The binder covered a patch of the divalent-cation tolerance protein CutA formed by two helices and their neighbouring strands and loops. This surface was rich in acidic side chains, with nonpolar ones clustered along the helices.

Target sequence: MSDIALLQTTFGTAEEAEAVARVLVEEGLAACVNVMASCTSIFHWKDAVQTEVETPVLFKTSMARALALRDRLIELHSYDLPMIELWPAAATEDGARWIEETLAR

The starting design was a helical minibinder of 74 residues: SDYRERLRRAADEMDDEVLRRIFRGWARNFLRWLDRNGGSMSDEEAEEHFRRMLRKFRRFERAVERWERREREQ

The two are predicted to dock like this:
């Protein structure tokens, strides 16, 4: 098992999510991106509980590129302060190698 | 300030249909945010937020255009 980096965020629309995913793959910052079915987000904003429909996205990249991916995602995201989660995950050796080879292109 | 009209005009000036649709999504999100927060902020704060959103969109737009150009070259 070799570690890869996973990064998760949500977007306001699937169209935005897909466009950002394509850019980040093209820029060599993400090897694979899962644009998921919409979710219901429930959160405090100011003094009220808000409910929004959002599109979750999971990015897969190398440990070496994780912070660059995060920083670029913040630049491209429509939200000023997007919630972004980043963590290492154990992958199969073949999966981790595929990610490294994909990002080297 | 009339943000709805400014956003509509900005969208109409865009040539790329995909980018225009995405921009309209950003625009709806901004107008929704403004409706929820407009009574609790100054006009200057709203304008700053609007201009920041436009600057971010321009960065996003350039990144998408670069990707689209590379796609055509293949």
């Amino acid at each position: 098992m070799s570690d890869i980096a996973l990064l998760q965020t949500t977007f306001g629309t699937a169209e935005e999510a897909e466009a950002v995913a394509r850019v980040l793959v093209e820029e060599g910052l993400a090897a694979c991106v899962n644009v998921m079915a919409s979710c219901t987000s429930i959160f405090h904003w100011k003094d009220a509980v808000q409910t929004e429909v959002e599109t979750p996205v999971l990015f897969k990249t190398s440990m070496a590129r994780a912070l660059a991916l995060r920083d670029r995602l913040i630049e491209l995201h429509s939200y000023d302060l997007p919630m972004i989660e980043l963590w290492p995950a154990a992958a199969t050796e073949d999966g981790a190698r595929w990610i490294e080879e994909t990002l080297a292109r | 300030s009339d943000y709805r009209e400014r956003l509509r005009r900005a969208a109409d000036e865009m040539d790329d249909e995909v980018l225009r649709r995405i921009f309209r999504g950003w625009a709806r999100n901004f107008l929704r945010w403004l409706d929820r927060n407009g009574g609790s902020m100054s006009d200057e704060e709203a304008e700053e937020h609007f201009r920041r959103m436009l600057r971010k969109f321009r960065r996003f737009e350039r990144a998408v255009e670069r990707w689209e150009r590379r796609e055509r070259e293949q």

All structures and shifts in binding described here came from a computational model, and none was observed experimentally. Each candidate was made from the best design so far, called the template, and compared with it. Every change was made in the binder.

## Candidate 1: A63F

A63F put an aromatic ring on helix 3. The starting design could not be placed reliably on CutA, so the alanine's contacts were unknown. The candidate was predicted to bind worse. Its own placement was also uncertain, leaving no contacts to explain the loss.

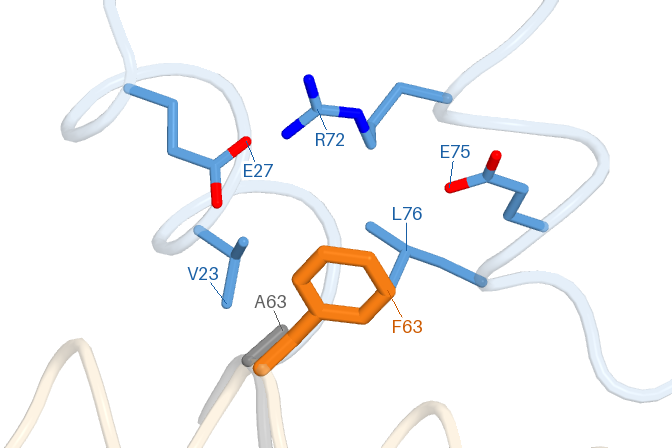
A63F is shown with the old side chain in gray, the new one in orange and target residues, including V23 and L76, in blue. Here and below, any dashes link polar atoms that lie close in one sampled model; the text counts only contacts that most of the models share.

## Candidate 2: R66Q

R66Q removed a positive charge from helix 3, where the arginine had no established partner. Predicted binding stayed about the same. The binder still lacked a dependable position, and the change was not kept.

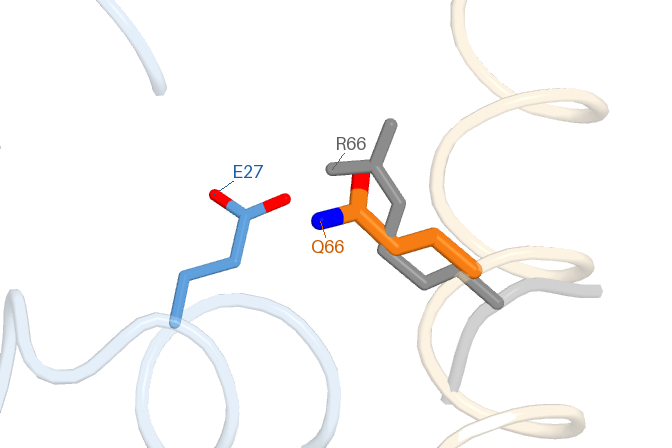
R66Q is shown with target E27.

## Candidate 3: W33M

W33M replaced a helix 2 tryptophan, whose contacts were unknown, with flexible methionine. By the model, this candidate was about as likely to bind as the template. M33 made no consistent contact with CutA, and the template stood.

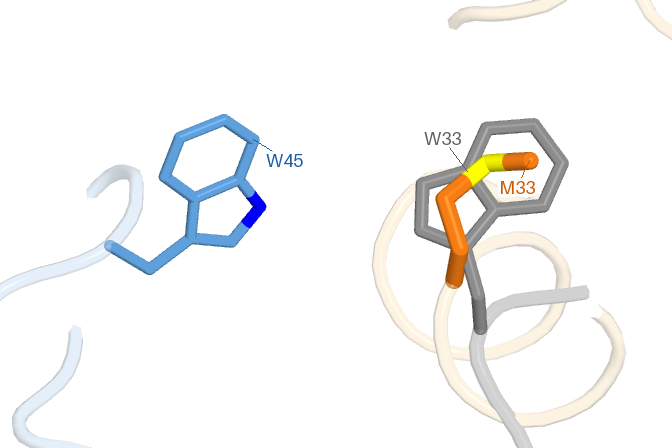
W33M is shown with target W45.

## Candidate 4: R32K

R32K preserved the charge of a helix 2 arginine that had no assigned contacts. It left predicted binding essentially unchanged. K32 formed a salt bridge with target E52, which arginine could presumably also do, and R32 stayed.

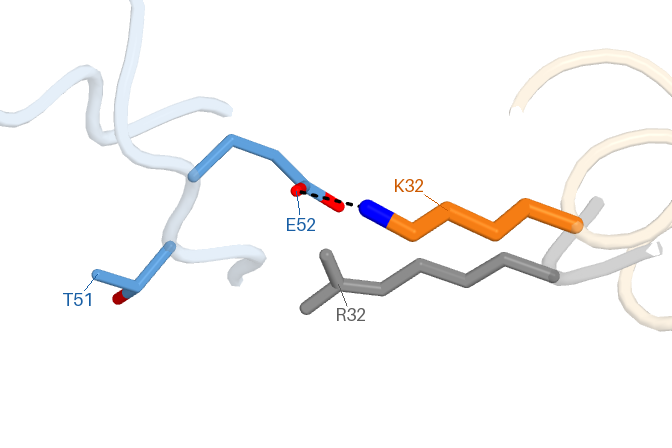
R32K is shown with target T51 and E52.

## Candidate 5: R21V, K56H, V64I

R21V on helix 2 accompanied K56H and V64I on helix 3, all at positions with unresolved contacts. The result was a poorer predicted binder. Losing positive charge may have hurt against an acidic surface, but no reliable complex supported that idea or singled out one change.

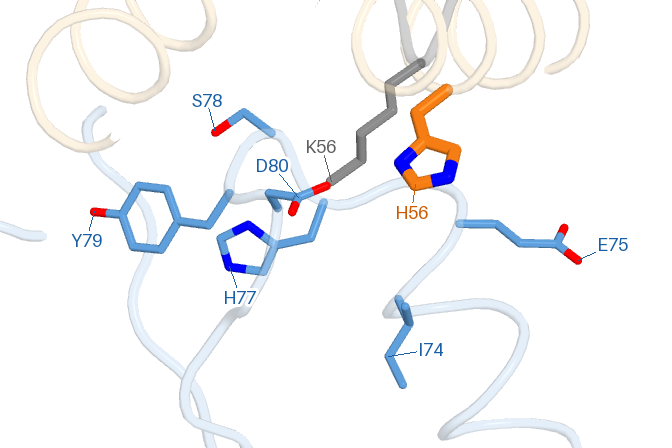
K56H is shown with target residues I74 through D80.

## Candidate 6: V18E, W33M

V18E added a negative charge to helix 2, alongside W33M. Neither old residue had known contacts. This candidate was predicted to bind better and became the template. E18 formed a salt bridge with target R22, while M33 had no lasting partner. Since W33M alone had made little difference, V18E probably drove the gain, perhaps by anchoring the helix to a basic spot.

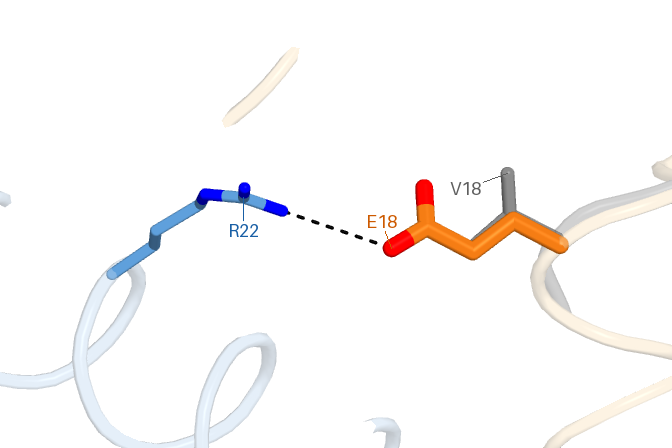
V18E is shown with target R22.

## Candidate 7: R32Q

R32Q neutralized an arginine that rested against target E52 in the new template. The change was predicted to diminish binding. The binder lost its defined position, and the earlier tolerance of lysine suggested that positive charge mattered beside this glutamate.

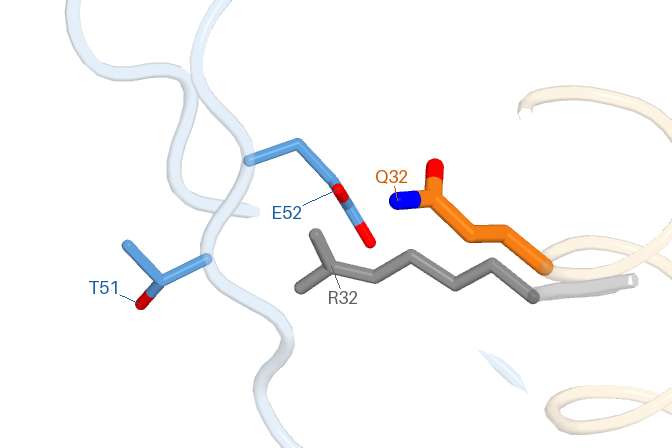
R32Q is shown with target T51 and E52.

## Candidate 8: R36T, V64T

R36T shortened a helix 2 residue that lay against target W45 and Q50, hydrogen-bonded to Q50 and formed a salt bridge with E52. V64T altered a valine that only grazed target V23. The model made this candidate less likely to bind. No clear complex emerged. Threonine probably could not replace the arginine's reach and charge, although V64T may have contributed.

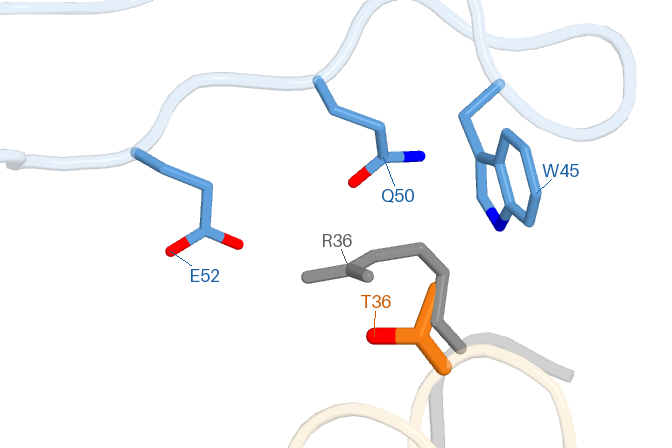
R36T is shown with target W45, Q50 and E52.

## Candidate 9: I22L, R28Q, R36Y

I22L, R28Q and R36Y all fell on helix 2. I22 had leaned on target E15 and E16, R28 had brushed target T13, and R36 had engaged target W45, Q50 and E52. The combination was predicted to bind far worse. Its placement was unresolved; removing two positive charges was a plausible cause, but reshaping position 22 could also have mattered.

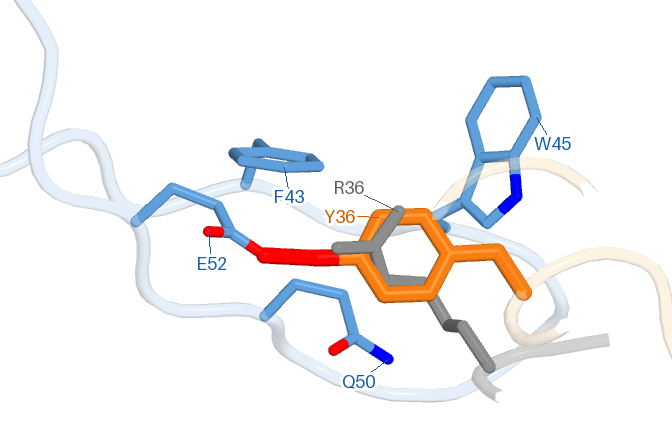
R36Y is shown with target F43, W45, Q50 and E52.

## Candidate 10: N29R, R59I, R66M

N29R lengthened a helix 2 residue that skimmed target G12, S78 and Y79. On helix 3, R59I replaced an arginine touching target E75, and R66M replaced one that paired with target E27 but sat near the like charge of target R72. Together they were predicted to boost binding, and all three entered the template.

R29 lay against target Y79 and hydrogen-bonded to it, I59 still touched target E75, and M66 had no steady partner. Binder R52 and K56 gained contacts with target D80 and S78, respectively. However, K56 lost its hydrogen bond to the backbone of target Y79, and binder I22 lost touch with target E16. The reach of R29 and reduced repulsion from target R72 may both have helped, but neither was isolated. Neutralizing position 66 alone had not helped the starting design.

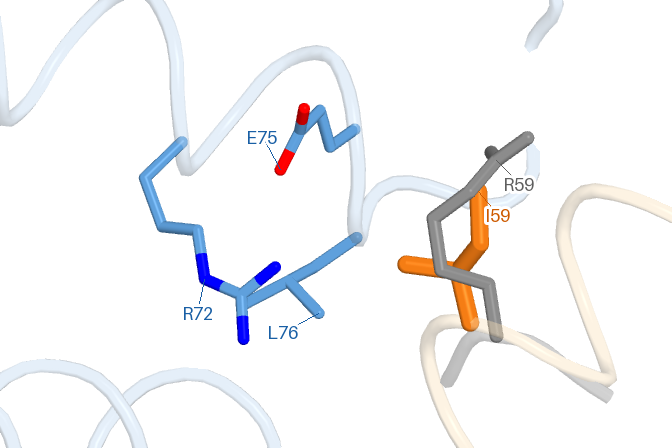
R59I is shown with target R72, E75 and L76.

## Candidate 11: A63M

A63M enlarged an alanine that now sat against target V23. This was a far poorer predicted binder. It could not be placed reliably, which suggested that methionine needed more room than the interface offered.

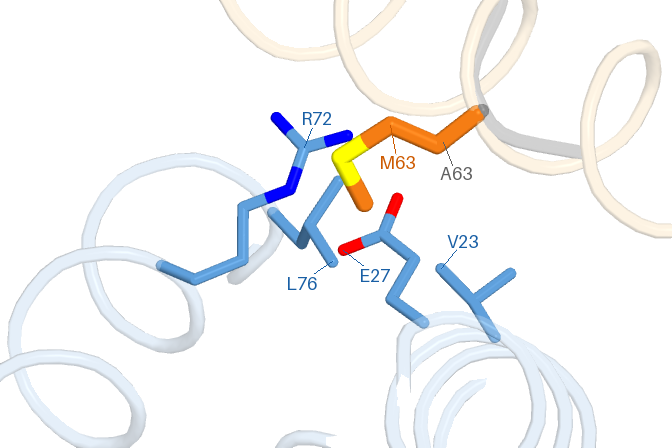
A63M is overlaid on the template's pose, with target V23, E27, R72 and L76.

## Candidate 12: A63V

A63V gave the same alanine, next to target V23, a short branched replacement. Binding was predicted to diminish sharply. Again no dependable complex formed. With phenylalanine, methionine and valine all unfavourable, close approach of the helices probably required a very small residue here.

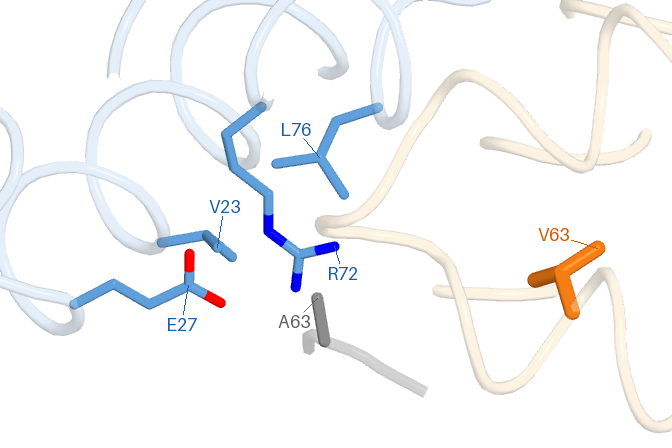
A63V is overlaid on the template's pose, with target V23, E27, R72 and L76.

## Candidate 13: R36L, S40A, R52W

R36L replaced a salt-bridge partner of target E52, S40A a loop serine that grazed target K46, and R52W a helix 3 arginine touching target D80. By the model, the candidate was far less likely to bind. Its contacts were unresolved. Putting hydrophobic groups beside two carboxylates was a likely cost, though the changes could not be judged separately.

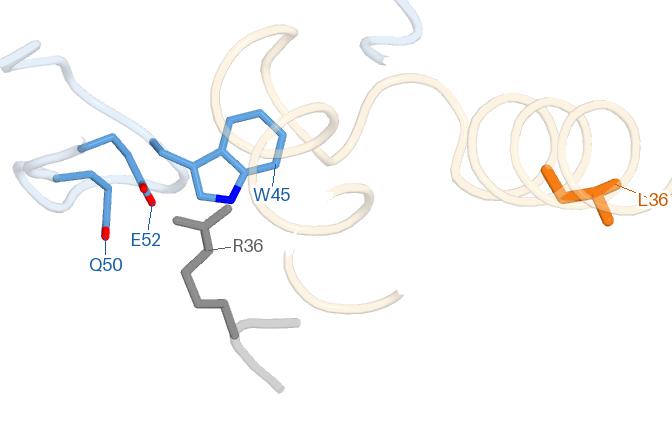
R36L is overlaid on the template's pose, with target W45, Q50 and E52.

## Candidate 14: R32N, A63F, W67K

R32N altered the other salt-bridge partner of target E52, A63F the alanine against target V23, and W67K a helix 3 tryptophan lying on target R22 and E26. The candidate was predicted to bind much worse. It had no settled position. Lost charge at 32 and crowding at 63 both fitted earlier results, while the effect of W67K remained unknown.

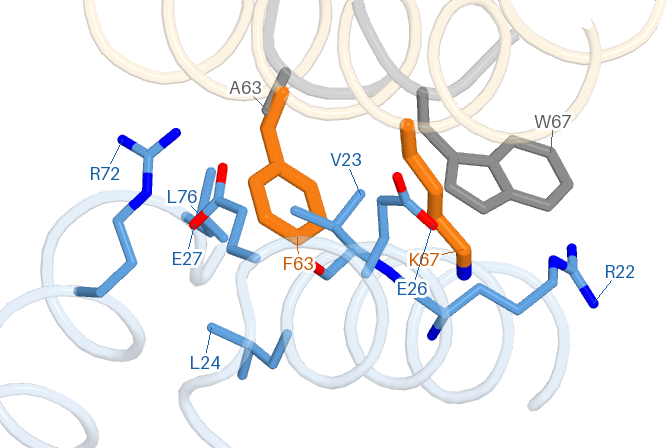
A63F and W67K are overlaid on the template's pose, with target residues including R22, V23 and E26.

## Candidate 15: R32K

R32K returned in a template where R32 formed a salt bridge with target E52. The candidate was an equally good predicted binder, or nearly so. K32 preserved the bridge, suggesting that either basic residue served, and binder I22 regained contact with target E16. The template kept its arginine.

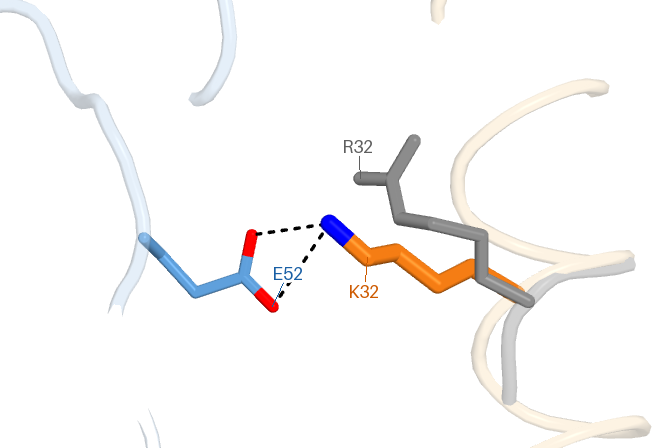
R32K is shown with target E52.

## Candidate 16: W67M

W67M exchanged the rigid ring lying on target R22 and E26 for a slender nonpolar chain. It was predicted to boost binding greatly and was kept. M67 retained both contacts and also reached target V23, probably because its flexibility allowed a closer fit. Binder S40 gained a hydrogen bond to target K46, and binder I22 again touched target E16, although that contact had brought no clear benefit with R32K.

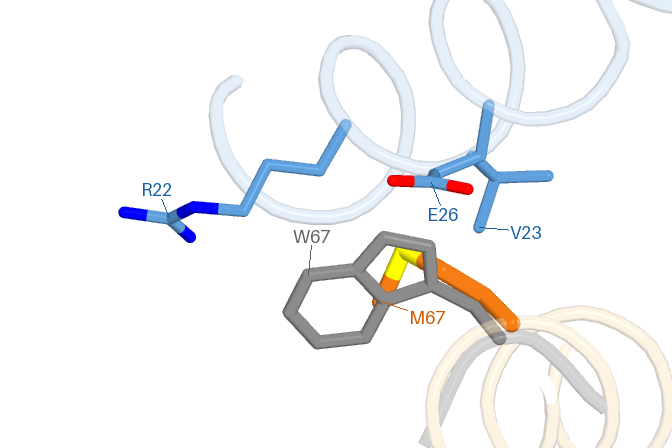
W67M is shown with target R22, V23 and E26.

## The resulting interface

Candidate 16 was the best design overall, with a confidently modelled interface, and was predicted to bind far better than the start. It carried V18E, N29R, W33M, R59I, R66M and W67M.

Final sequence: SDYRERLRRAADEMDDEELRRIFRGWARRFLRMLDRNGGSMSDEEAEEHFRRMLRKFRIFERAVEMMERREREQ

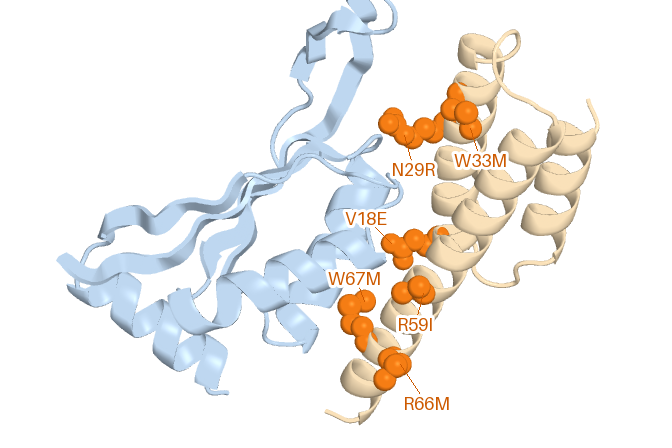
The final complex is shown with the target in pale blue, the binder in pale orange and side chains that differ from the start as orange spheres.

The predictions favored long basic side chains facing CutA's acidic and polar groups. Binder R21 paired with target E15, R32 and R36 with target E52, and R52 with target D80. Binder R29 lay on target Y79, and K56 hydrogen-bonded to the target backbone at I74, E75 and H77. Glutamate at binder position 18 also appeared helpful, although its salt bridge was not among the final contacts.

Along the target's helices, the favored design offered closely fitted nonpolar residues: I22 against target E15 and E16, W26 against target E16 and the nearby loop, and F60 against target A19 and V20, though the two aromatics were never varied. The clearest preferences were beside target V23, with tiny alanine at binder position 63 and flexible methionine at 67. By the model, the changes to avoid were enlarging position 63 and removing positive charge at 32 or, less certainly, at 36.